Biochemist: The target is a cyanobacterial mRNA interferase toxin of the RelE/StbE family, from a type II toxin-antitoxin system.

Its sequence is: MSYEIGFKPSALKEIRKLDEFTRQGIISEIELLADNPRPDGCKKLKGESNLYRIRVLGNYRVVYEIQDRKLIVTVVKVGHRRDVYR

The starting nanobody is: QVQLVESGGGLVQAGGSLRLSCAASGSSIEGMAFGWYRQAPGKQRELVATIDDGDITEYADSVKGRFTISRDNAKNTVYLQMNSLKPEDTAVYYCRHFEIRRLFLGSYWGQGTQVTVSS

Predicted complex (target, then binder):
């Protein structure tokens, strides 16, 4: 594994609210970011931070920050596509 | 510290059935959530079935109606009953547990159990 994965507290709170299938599906996709933080289908978000978004399970989004120098991925937000930018 | 060992895979004709077992040791599975995953050669692992700590089950669309996840707390074992098997179900199958309060990343994946469905 080449990147360490961390979570903002608010992202953990959102993950804990999900049903089990959604939670496990999202976690297993997040785990893949450790080996490839820019998988096919990721989108770099506009702005000054190095933020990316992946789609999981069709309607969910994971927003994360990549720090390549430190080999860290930080999950910032997780939620349904309608709610992830609140 | 729970350890999980998958078994019950094998070679089966299309349309057939298999039951996979996920035997736990180290602590009771009661109150835990579990998932079955599969990985075909050259593909990423995919989640196929989950059972939560209240025994609510959910399934991937590709297996819904054909696969059933269950648990037997007395045997400390989680099962995946697979019916109406298709060649595209060919994969190594893995079970995992998740604890909601502890996210363990970089987690242990066991050796799994091979399921091969011939046409």
């Amino acid at each position: 594994m080449s990147y360490e994965i961390g979570f903002k507290p608010s992202a953990l709170k959102e993950i804990r609210k999900l049903d089990e299938f959604t939670r496990q599906g999202i976690i297993s996709e997040i785990e893949l970011l450790a080996d490839n933080p820019r998988p096919d289908g990721c989108k770099k978000l506009k702005g000054e931070s190095n933020l990316y978004r992946i789609r999981v399970l069709g309607n969910y989004r994971v927003v994360y920050e990549i720090q390549d120098r430190k080999l860290i991925v930080t999950v910032v937000k997780v939620g349904h596509r309608r709610d992830v930018y609140r | 510290q729970v350890q999980l060992v998958e078994s019950g895979g094998g070679l089966v004709q299309a349309g057939g059935s298999l039951r996979l077992s996920c035997a736990a040791s180290g602590s009771s599975i009661e109150g835990m959530a579990f998932g079955w995953y599969r990985q075909a050669p050259g593909k990423q692992r995919e989640l196929v079935a989950t059972i939560d700590d209240g025994d609510i089950t959910e399934y991937a669309d590709s297996v819904k109606g054909r696969f059933t996840i269950s648990r037997d707390n007395a045997k400390n074992t989680v099962y995946l009953q697979m019916n109406s098997l298709k060649p595209e179900d060919t994969a190594v199958y893995y079970c995992r547990h998740f604890e909601i309060r502890r996210l363990f990343l970089g987690s242990y994946w066991g050796q799994g159990t091979q399921v091969t469905v011939s046409s």

Where is the site?

Structural biologist: It centres on the target helix carrying E20, F21, Q24 and E31. Numbering runs sequentially along each chain, without an antibody scheme. All structures and binding changes here are computed predictions, not laboratory measurements. Each mutant is built on, and compared with, the best design so far, the baseline.

Biochemist: Take E to P at position 58 with L to A at position 105. Better, worse or a tie?

Structural biologist: Binder E58 rests against target F21, near the like-charged D19, while binder L105 has no steady partner. The prediction is worse. The mutant cannot be placed reliably on the target. Proline may distort CDR2, but either edit could be responsible.

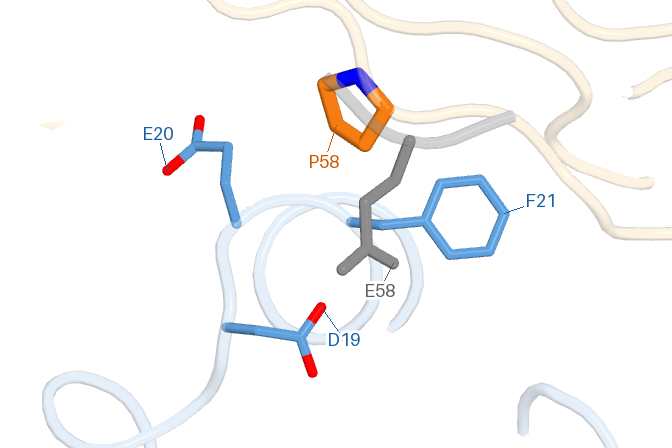
E to P at position 58, with the old side chain gray, the new one orange, and target D19, E20 and F21 blue. These views use one predicted model apiece and draw its polar contacts as dashes; the discussion ignores those that don't recur across predictions.

Biochemist: Does R to T at position 96 with I to E at position 100 raise binding?

Structural biologist: In CDR3, R96 forms a salt bridge with target E31, and I100 grazes target R16 and R23. It doesn't; it lowers predicted binding. No dependable pose emerges. Threonine cannot keep that salt bridge, which may contribute.

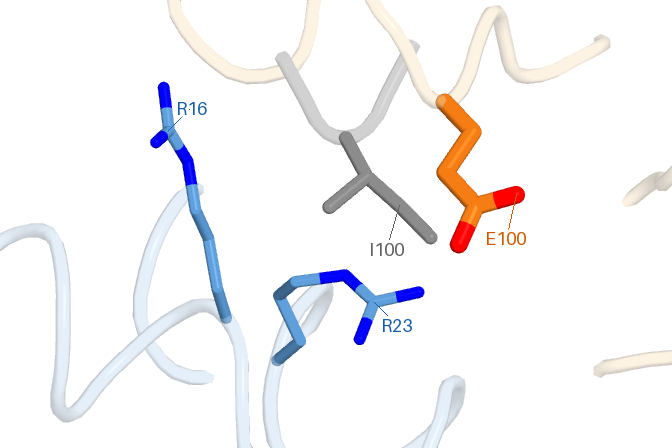
I to E at position 100, beside target R16 and R23.

Biochemist: How would binding shift with T to M at position 50?

Structural biologist: T50, in CDR2, sits against target F21 and Q24. Binding is expected to weaken. The binder's placement becomes uncertain; perhaps long methionine fits this patch less well than compact threonine.

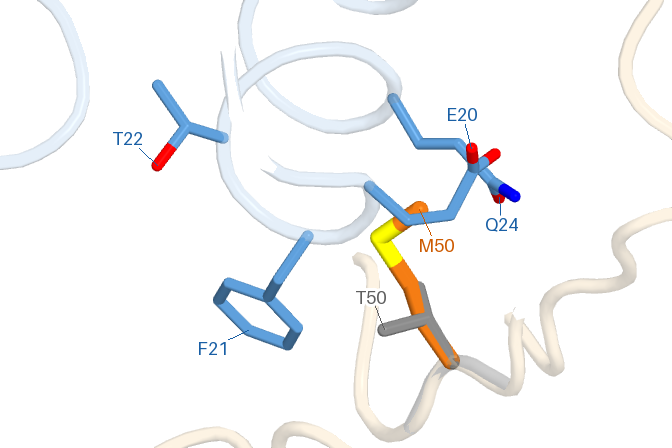
T to M at position 50, overlaid on the earlier pose with target E20, F21, T22 and Q24.

Biochemist: Does E to R at position 30 with M to L at position 32 push affinity up or down?

Structural biologist: Both CDR1 residues lack a steady target contact. Neither direction, the prediction suggests, so the baseline stays. The replacements find no partner either, which probably explains the tie.

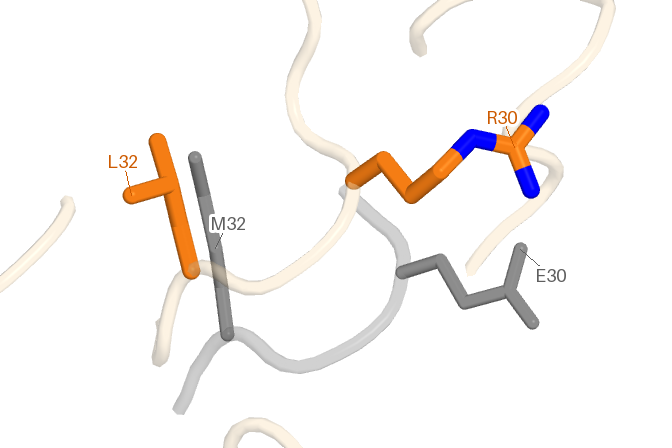
E to R at position 30 and M to L at position 32, with no target residue close enough to draw.

Biochemist: Is D to Y at position 52 with S to F at position 107 a downgrade?

Structural biologist: Binder D52 lies against target E20, and binder S107 just reaches target E31. Yes, a large predicted downgrade. There is no trustworthy pose. Either aromatic ring might crowd the helix where a small polar side chain fits.

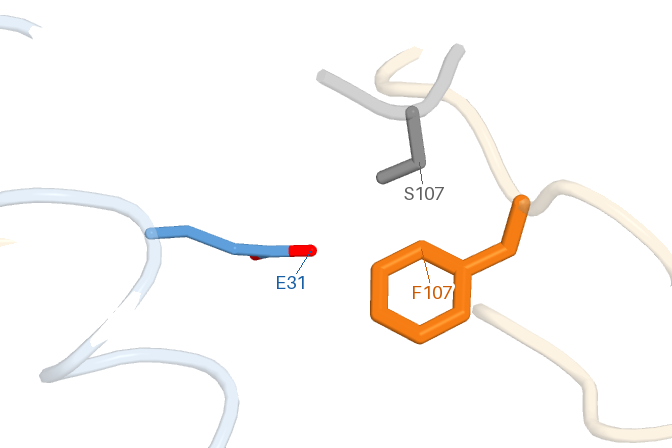
S to F at position 107, overlaid on the earlier pose with target E31.

Biochemist: How would you tag E to R at position 30 with R to E at position 101: better, worse or tie?

Structural biologist: Binder E30 has no lasting contact, and binder R101 brushes target R16. Better, as modelled, and both edits enter the baseline. Binder E101 forms a salt bridge with target R16, while binder R30 stays unengaged. Turning repulsion into attraction is a plausible reason, though that edit is not tested alone.

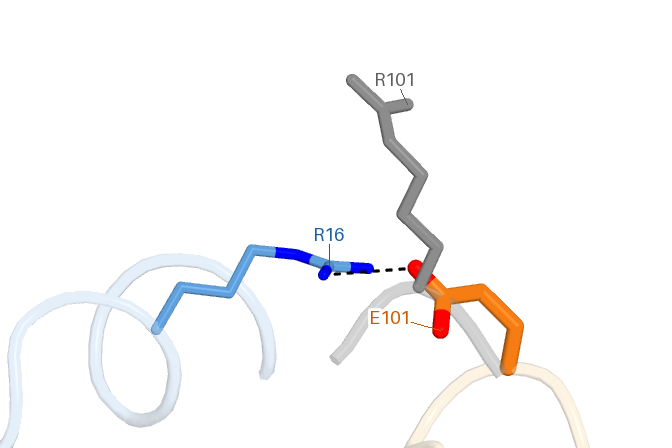
R to E at position 101 beside target R16, with the old binder overlaid on the new pose.

Biochemist: Tell me whether D to R at position 52 raises binding.

Structural biologist: Binder D52 contacts target E20. It doesn't; predicted binding falls sharply. No reliable complex emerges, although arginine would complement the glutamate's charge. Size may matter more than charge here, which also fits the earlier tyrosine mutant.

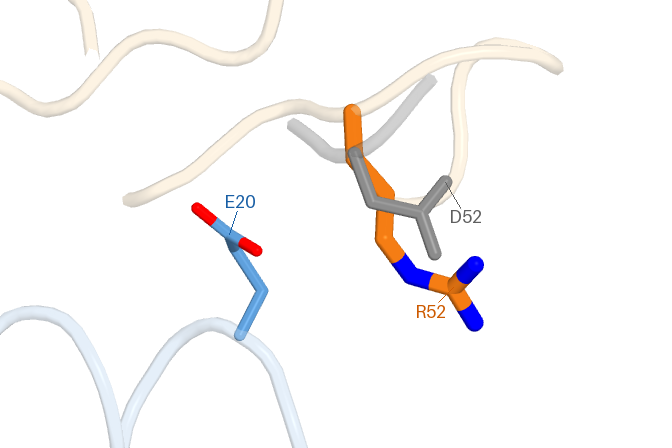
D to R at position 52, beside target E20.

Biochemist: What happens to binding with M to K at position 32 and D to G at position 53?

Structural biologist: Neither binder residue touches the target consistently. Binding is predicted to strengthen, and both edits are carried forward. The new residues make no steady contact either, though binder A60 now meets target F21. The loops may settle differently, but the contacts give no direct explanation.

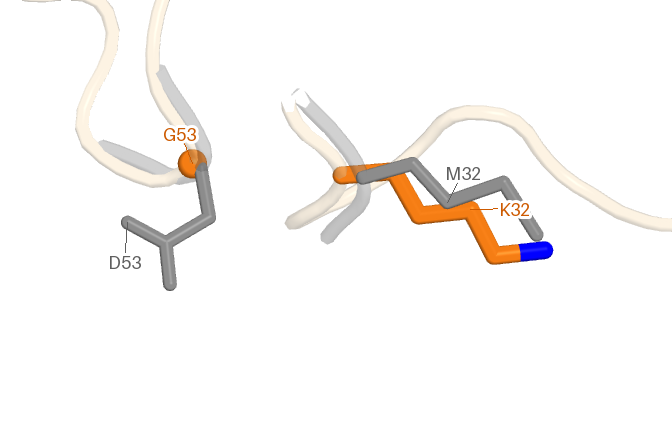
M to K at position 32 and D to G at position 53, with no target residue close enough to draw.

Biochemist: Your opinion on F to Y at position 34: affinity up or down?

Structural biologist: Binder F34 hydrogen-bonds to target Q24 through its backbone. Predicted affinity stays about level, so the baseline keeps phenylalanine. Tyrosine preserves that bond, which needs no particular side chain. Binder Q44 gains contact with target L32, perhaps offsetting contacts lost by binder T50, E58 and A60 with target E20, D19 and F21, respectively.

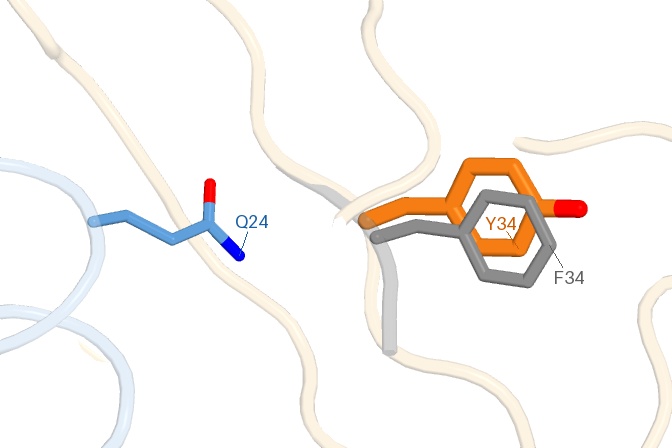
F to Y at position 34, beside target Q24.

Biochemist: Should Y to F at position 59 with I to H at position 100 count as a downgrade?

Structural biologist: Binder Y59 skims target F21, and binder I100 now nestles against target L12 and I15. Yes, a severe one in the prediction. The pose is unresolved. Polar histidine may suit that hydrophobic patch poorly, though this pair cannot separate the edits.

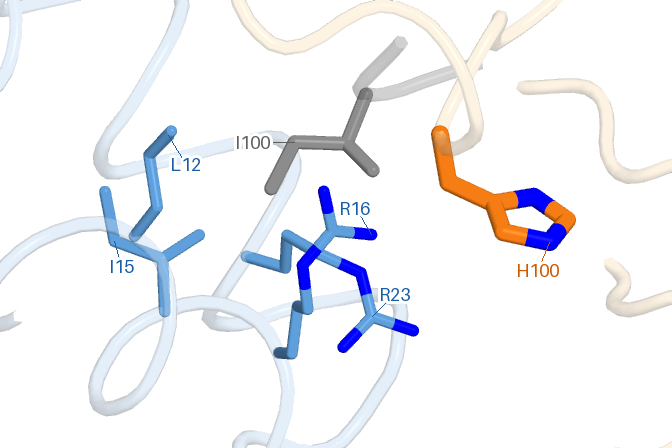
I to H at position 100, overlaid on the earlier pose with target L12, I15, R16 and R23.

Biochemist: Better, worse or tie for G to L at position 35 with T to F at position 50?

Structural biologist: Binder G35 lightly touches target Q24. Binder T50 contacts target E20, F21 and Q24, and hydrogen-bonds to the F21 backbone. Far worse, as computed. No convincing placement remains, possibly because both edits add bulk where the helix lies close.

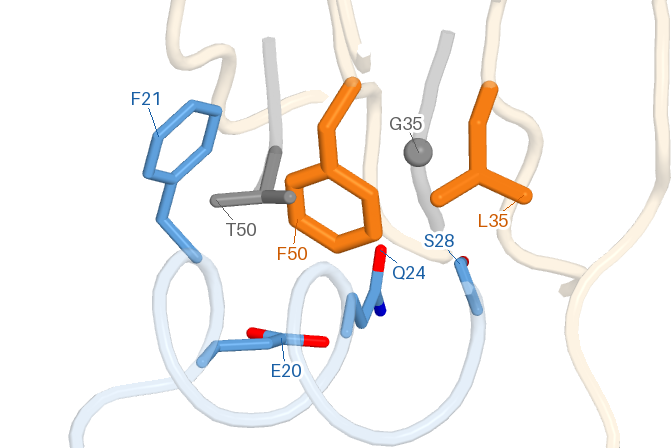
G to L at position 35 and T to F at position 50, with target E20, F21, Q24 and S28.

Biochemist: Does G to Q at position 106 improve binding?

Structural biologist: G106, in CDR3, has no stable target contact. It does, by a large predicted margin, and this becomes the baseline. The glutamine has no steady partner either. However, binder Y37 gains a hydrogen bond to the target's Q24 backbone and contact with its S28, and binder R96 hydrogen-bonds to Q24. Binder F34 loses its bond to Q24, and binder I100 and L103 leave target I15 and F7, respectively. Replacing flexible glycine may steady CDR3 in a more favorable shape.

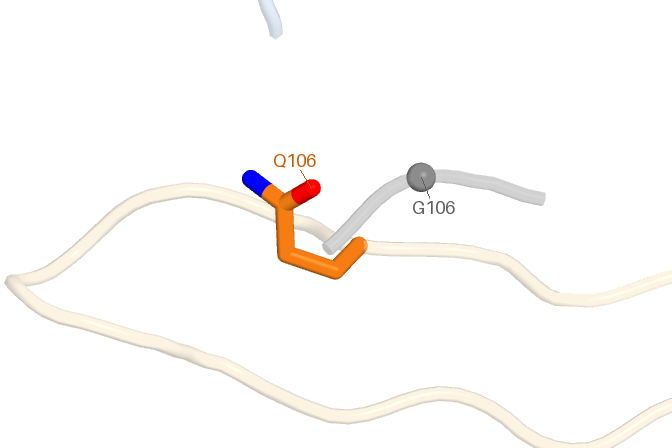
G to Q at position 106, with no target residue close enough to draw.

Biochemist: How would binding respond to E to I at position 58 with Y to F at position 59?

Structural biologist: Binder E58 touches the target's like-charged D19 and its F21, bonding to the latter's backbone; binder Y59 grazes F21. Little shift is expected, and the baseline stands. Binder I58 still touches both residues, and F59 keeps the light contact. Relieved repulsion may offset the lost hydrogen bond. This tie also points to histidine at position 100 as the likelier problem earlier.

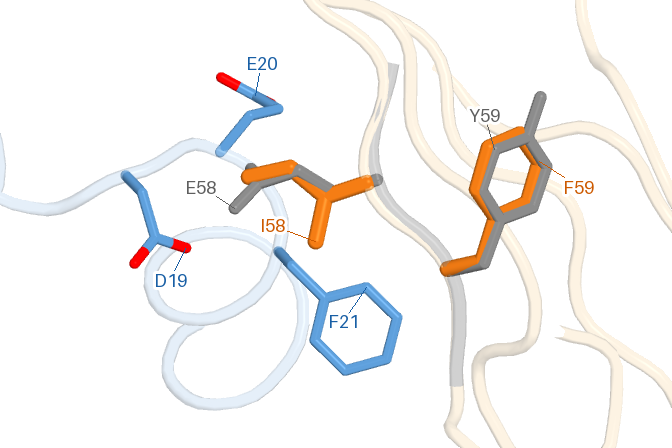
E to I at position 58 and Y to F at position 59, with target D19, E20 and F21.

Biochemist: Which way does affinity go with A to N at position 33 and I to K at position 100?

Structural biologist: Binder A33 sits against target E20, and binder I100 against target F7 and L12. Steeply down, by prediction. The mutant has no credible pose. Lysine brings charge to a hydrophobic patch, and asparagine may crowd the helix; either could hurt.

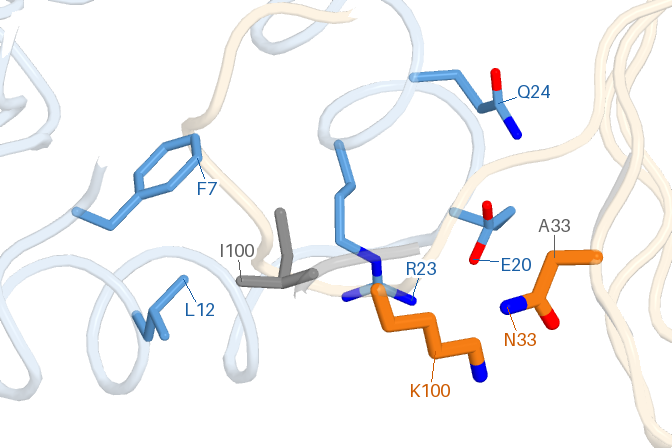
A to N at position 33 and I to K at position 100, overlaid on the earlier pose with target F7, L12, E20, R23 and Q24.

Biochemist: Is F to N at position 34 a step down from the baseline?

Structural biologist: Binder F34 now only brushes target Q24. Yes, a predicted downgrade. Asparagine brushes it too, so the contacts don't explain the loss. Since tyrosine is tolerated, an aromatic ring here may support the nanobody's own fold.

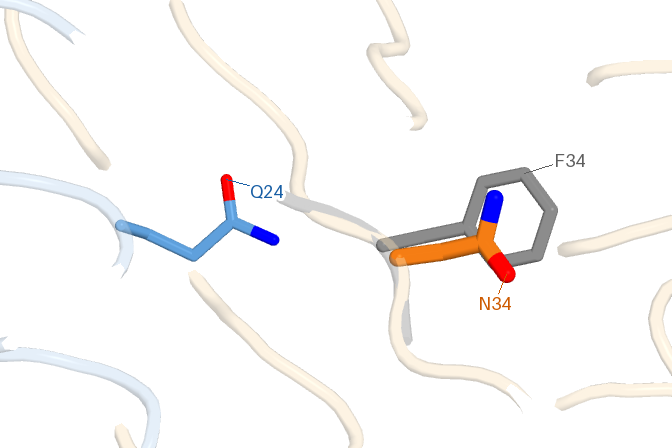
F to N at position 34, beside target Q24.

Biochemist: Give me a tag for T to L at position 50 with R to H at position 96.

Structural biologist: Binder T50 meets target E20, F21 and Q24; binder R96 hydrogen-bonds to Q24 and forms a salt bridge with target E31. Far worse, in the model. Leucine keeps threonine's contacts, but histidine scarcely reaches either partner. Binder Y37 loses its bond to the Q24 backbone, binder A33 and F98 lose target E20 and R23, respectively, and binder D52 approaches the like charge of E20. Losing arginine's reach and charge may loosen the interface, though leucine could share the blame.

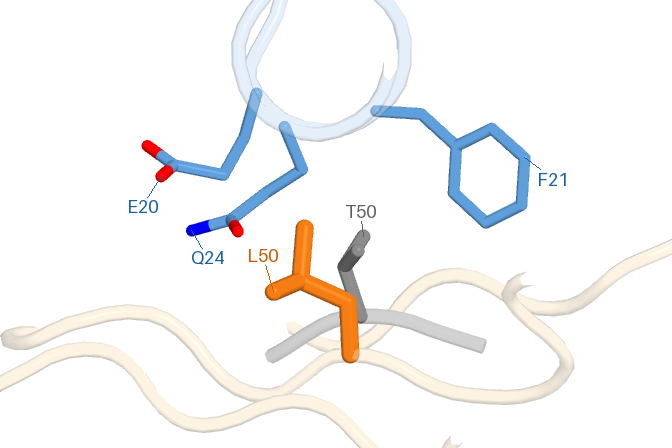
T to L at position 50, with target E20, F21 and Q24.

Biochemist: Would F to D at position 104 raise binding?

Structural biologist: Binder F104 lies along the target strand at E4, I5 and G6. No, modelled binding drops greatly. Aspartate holds no steady contact. Binder Y37 and R96 each lose a hydrogen bond to target Q24 while binder F34 regains one, and binder I100 moves from target F7 toward I15 and I27. A short acid probably cannot cover the strand as the ring does, and target E4 may repel it.

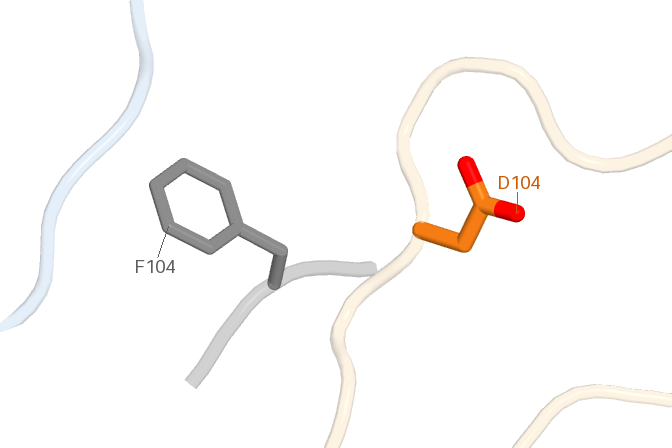
F to D at position 104, with the old binder overlaid on the new pose and no target residue close enough to draw.

Biochemist: How would binding change with F to P at position 34 and S to D at position 107?

Structural biologist: Binder F34 grazes target Q24, and binder S107 hydrogen-bonds to target E31. It is expected to weaken greatly. The binding geometry is uncertain. Proline may disrupt the binder's backbone, and aspartate would face a like charge.

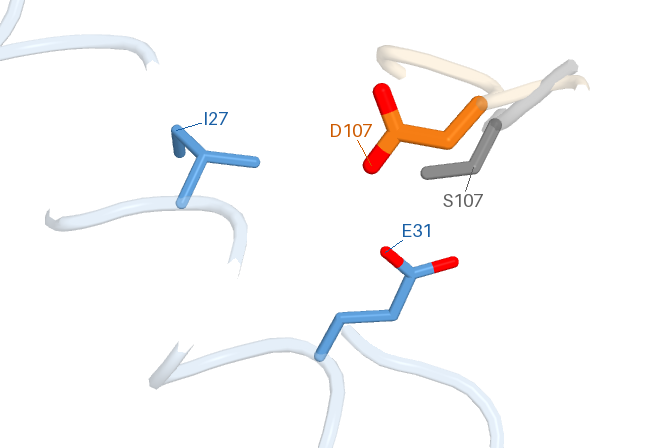
S to D at position 107, overlaid on the earlier pose with target I27 and E31.

Biochemist: Which design comes out best overall?

Structural biologist: The one carrying E to R at position 30, M to K at position 32, D to G at position 53, R to E at position 101 and G to Q at position 106. Its predicted binding is far better than the start's, with a confidently modelled interface.

Its sequence is: QVQLVESGGGLVQAGGSLRLSCAASGSSIRGKAFGWYRQAPGKQRELVATIDGGDITEYADSVKGRFTISRDNAKNTVYLQMNSLKPEDTAVYYCRHFEIERLFLQSYWGQGTQVTVSS

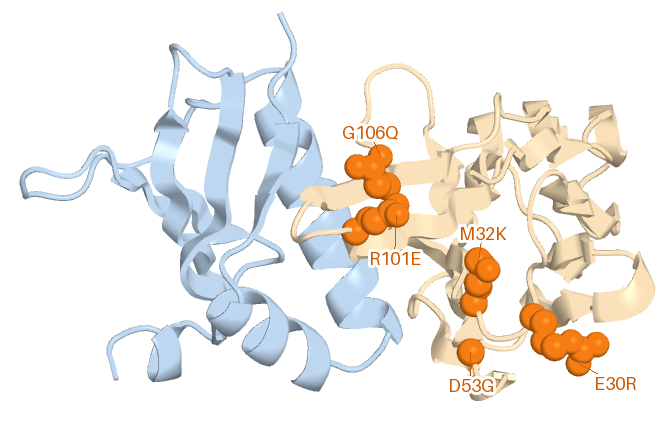
The whole final complex, target pale blue and binder pale orange, with side chains that differ from the start as orange spheres.

Biochemist: So what does this target want from a binder?

Structural biologist: The predictions favor compact residues at binder positions 33, 50 and 52 against target E20, with binder L47 and T50 covering target F21. They favor polar partners further along the helix: binder Y37 and R96 for target Q24, and binder R96, S107 and W109 for target E31.

In CDR3 they favor hydrophobic F98, I100, F104 and L105 over the target's I27, L12 and strand, with binder L103 and L105 pairing backbone to backbone with target F7 and I5. Glutamine at binder position 106 and an aromatic ring at 34 seem to help indirectly, and an acid at 101 appears to suit target R16.

They disfavor bulk at binder positions 50 and 52 and an acid at 104. Less certainly, because the evidence comes from paired edits, they argue against polar or charged residues at 100, a shorter residue at 96, and a bulky or acidic one at 107.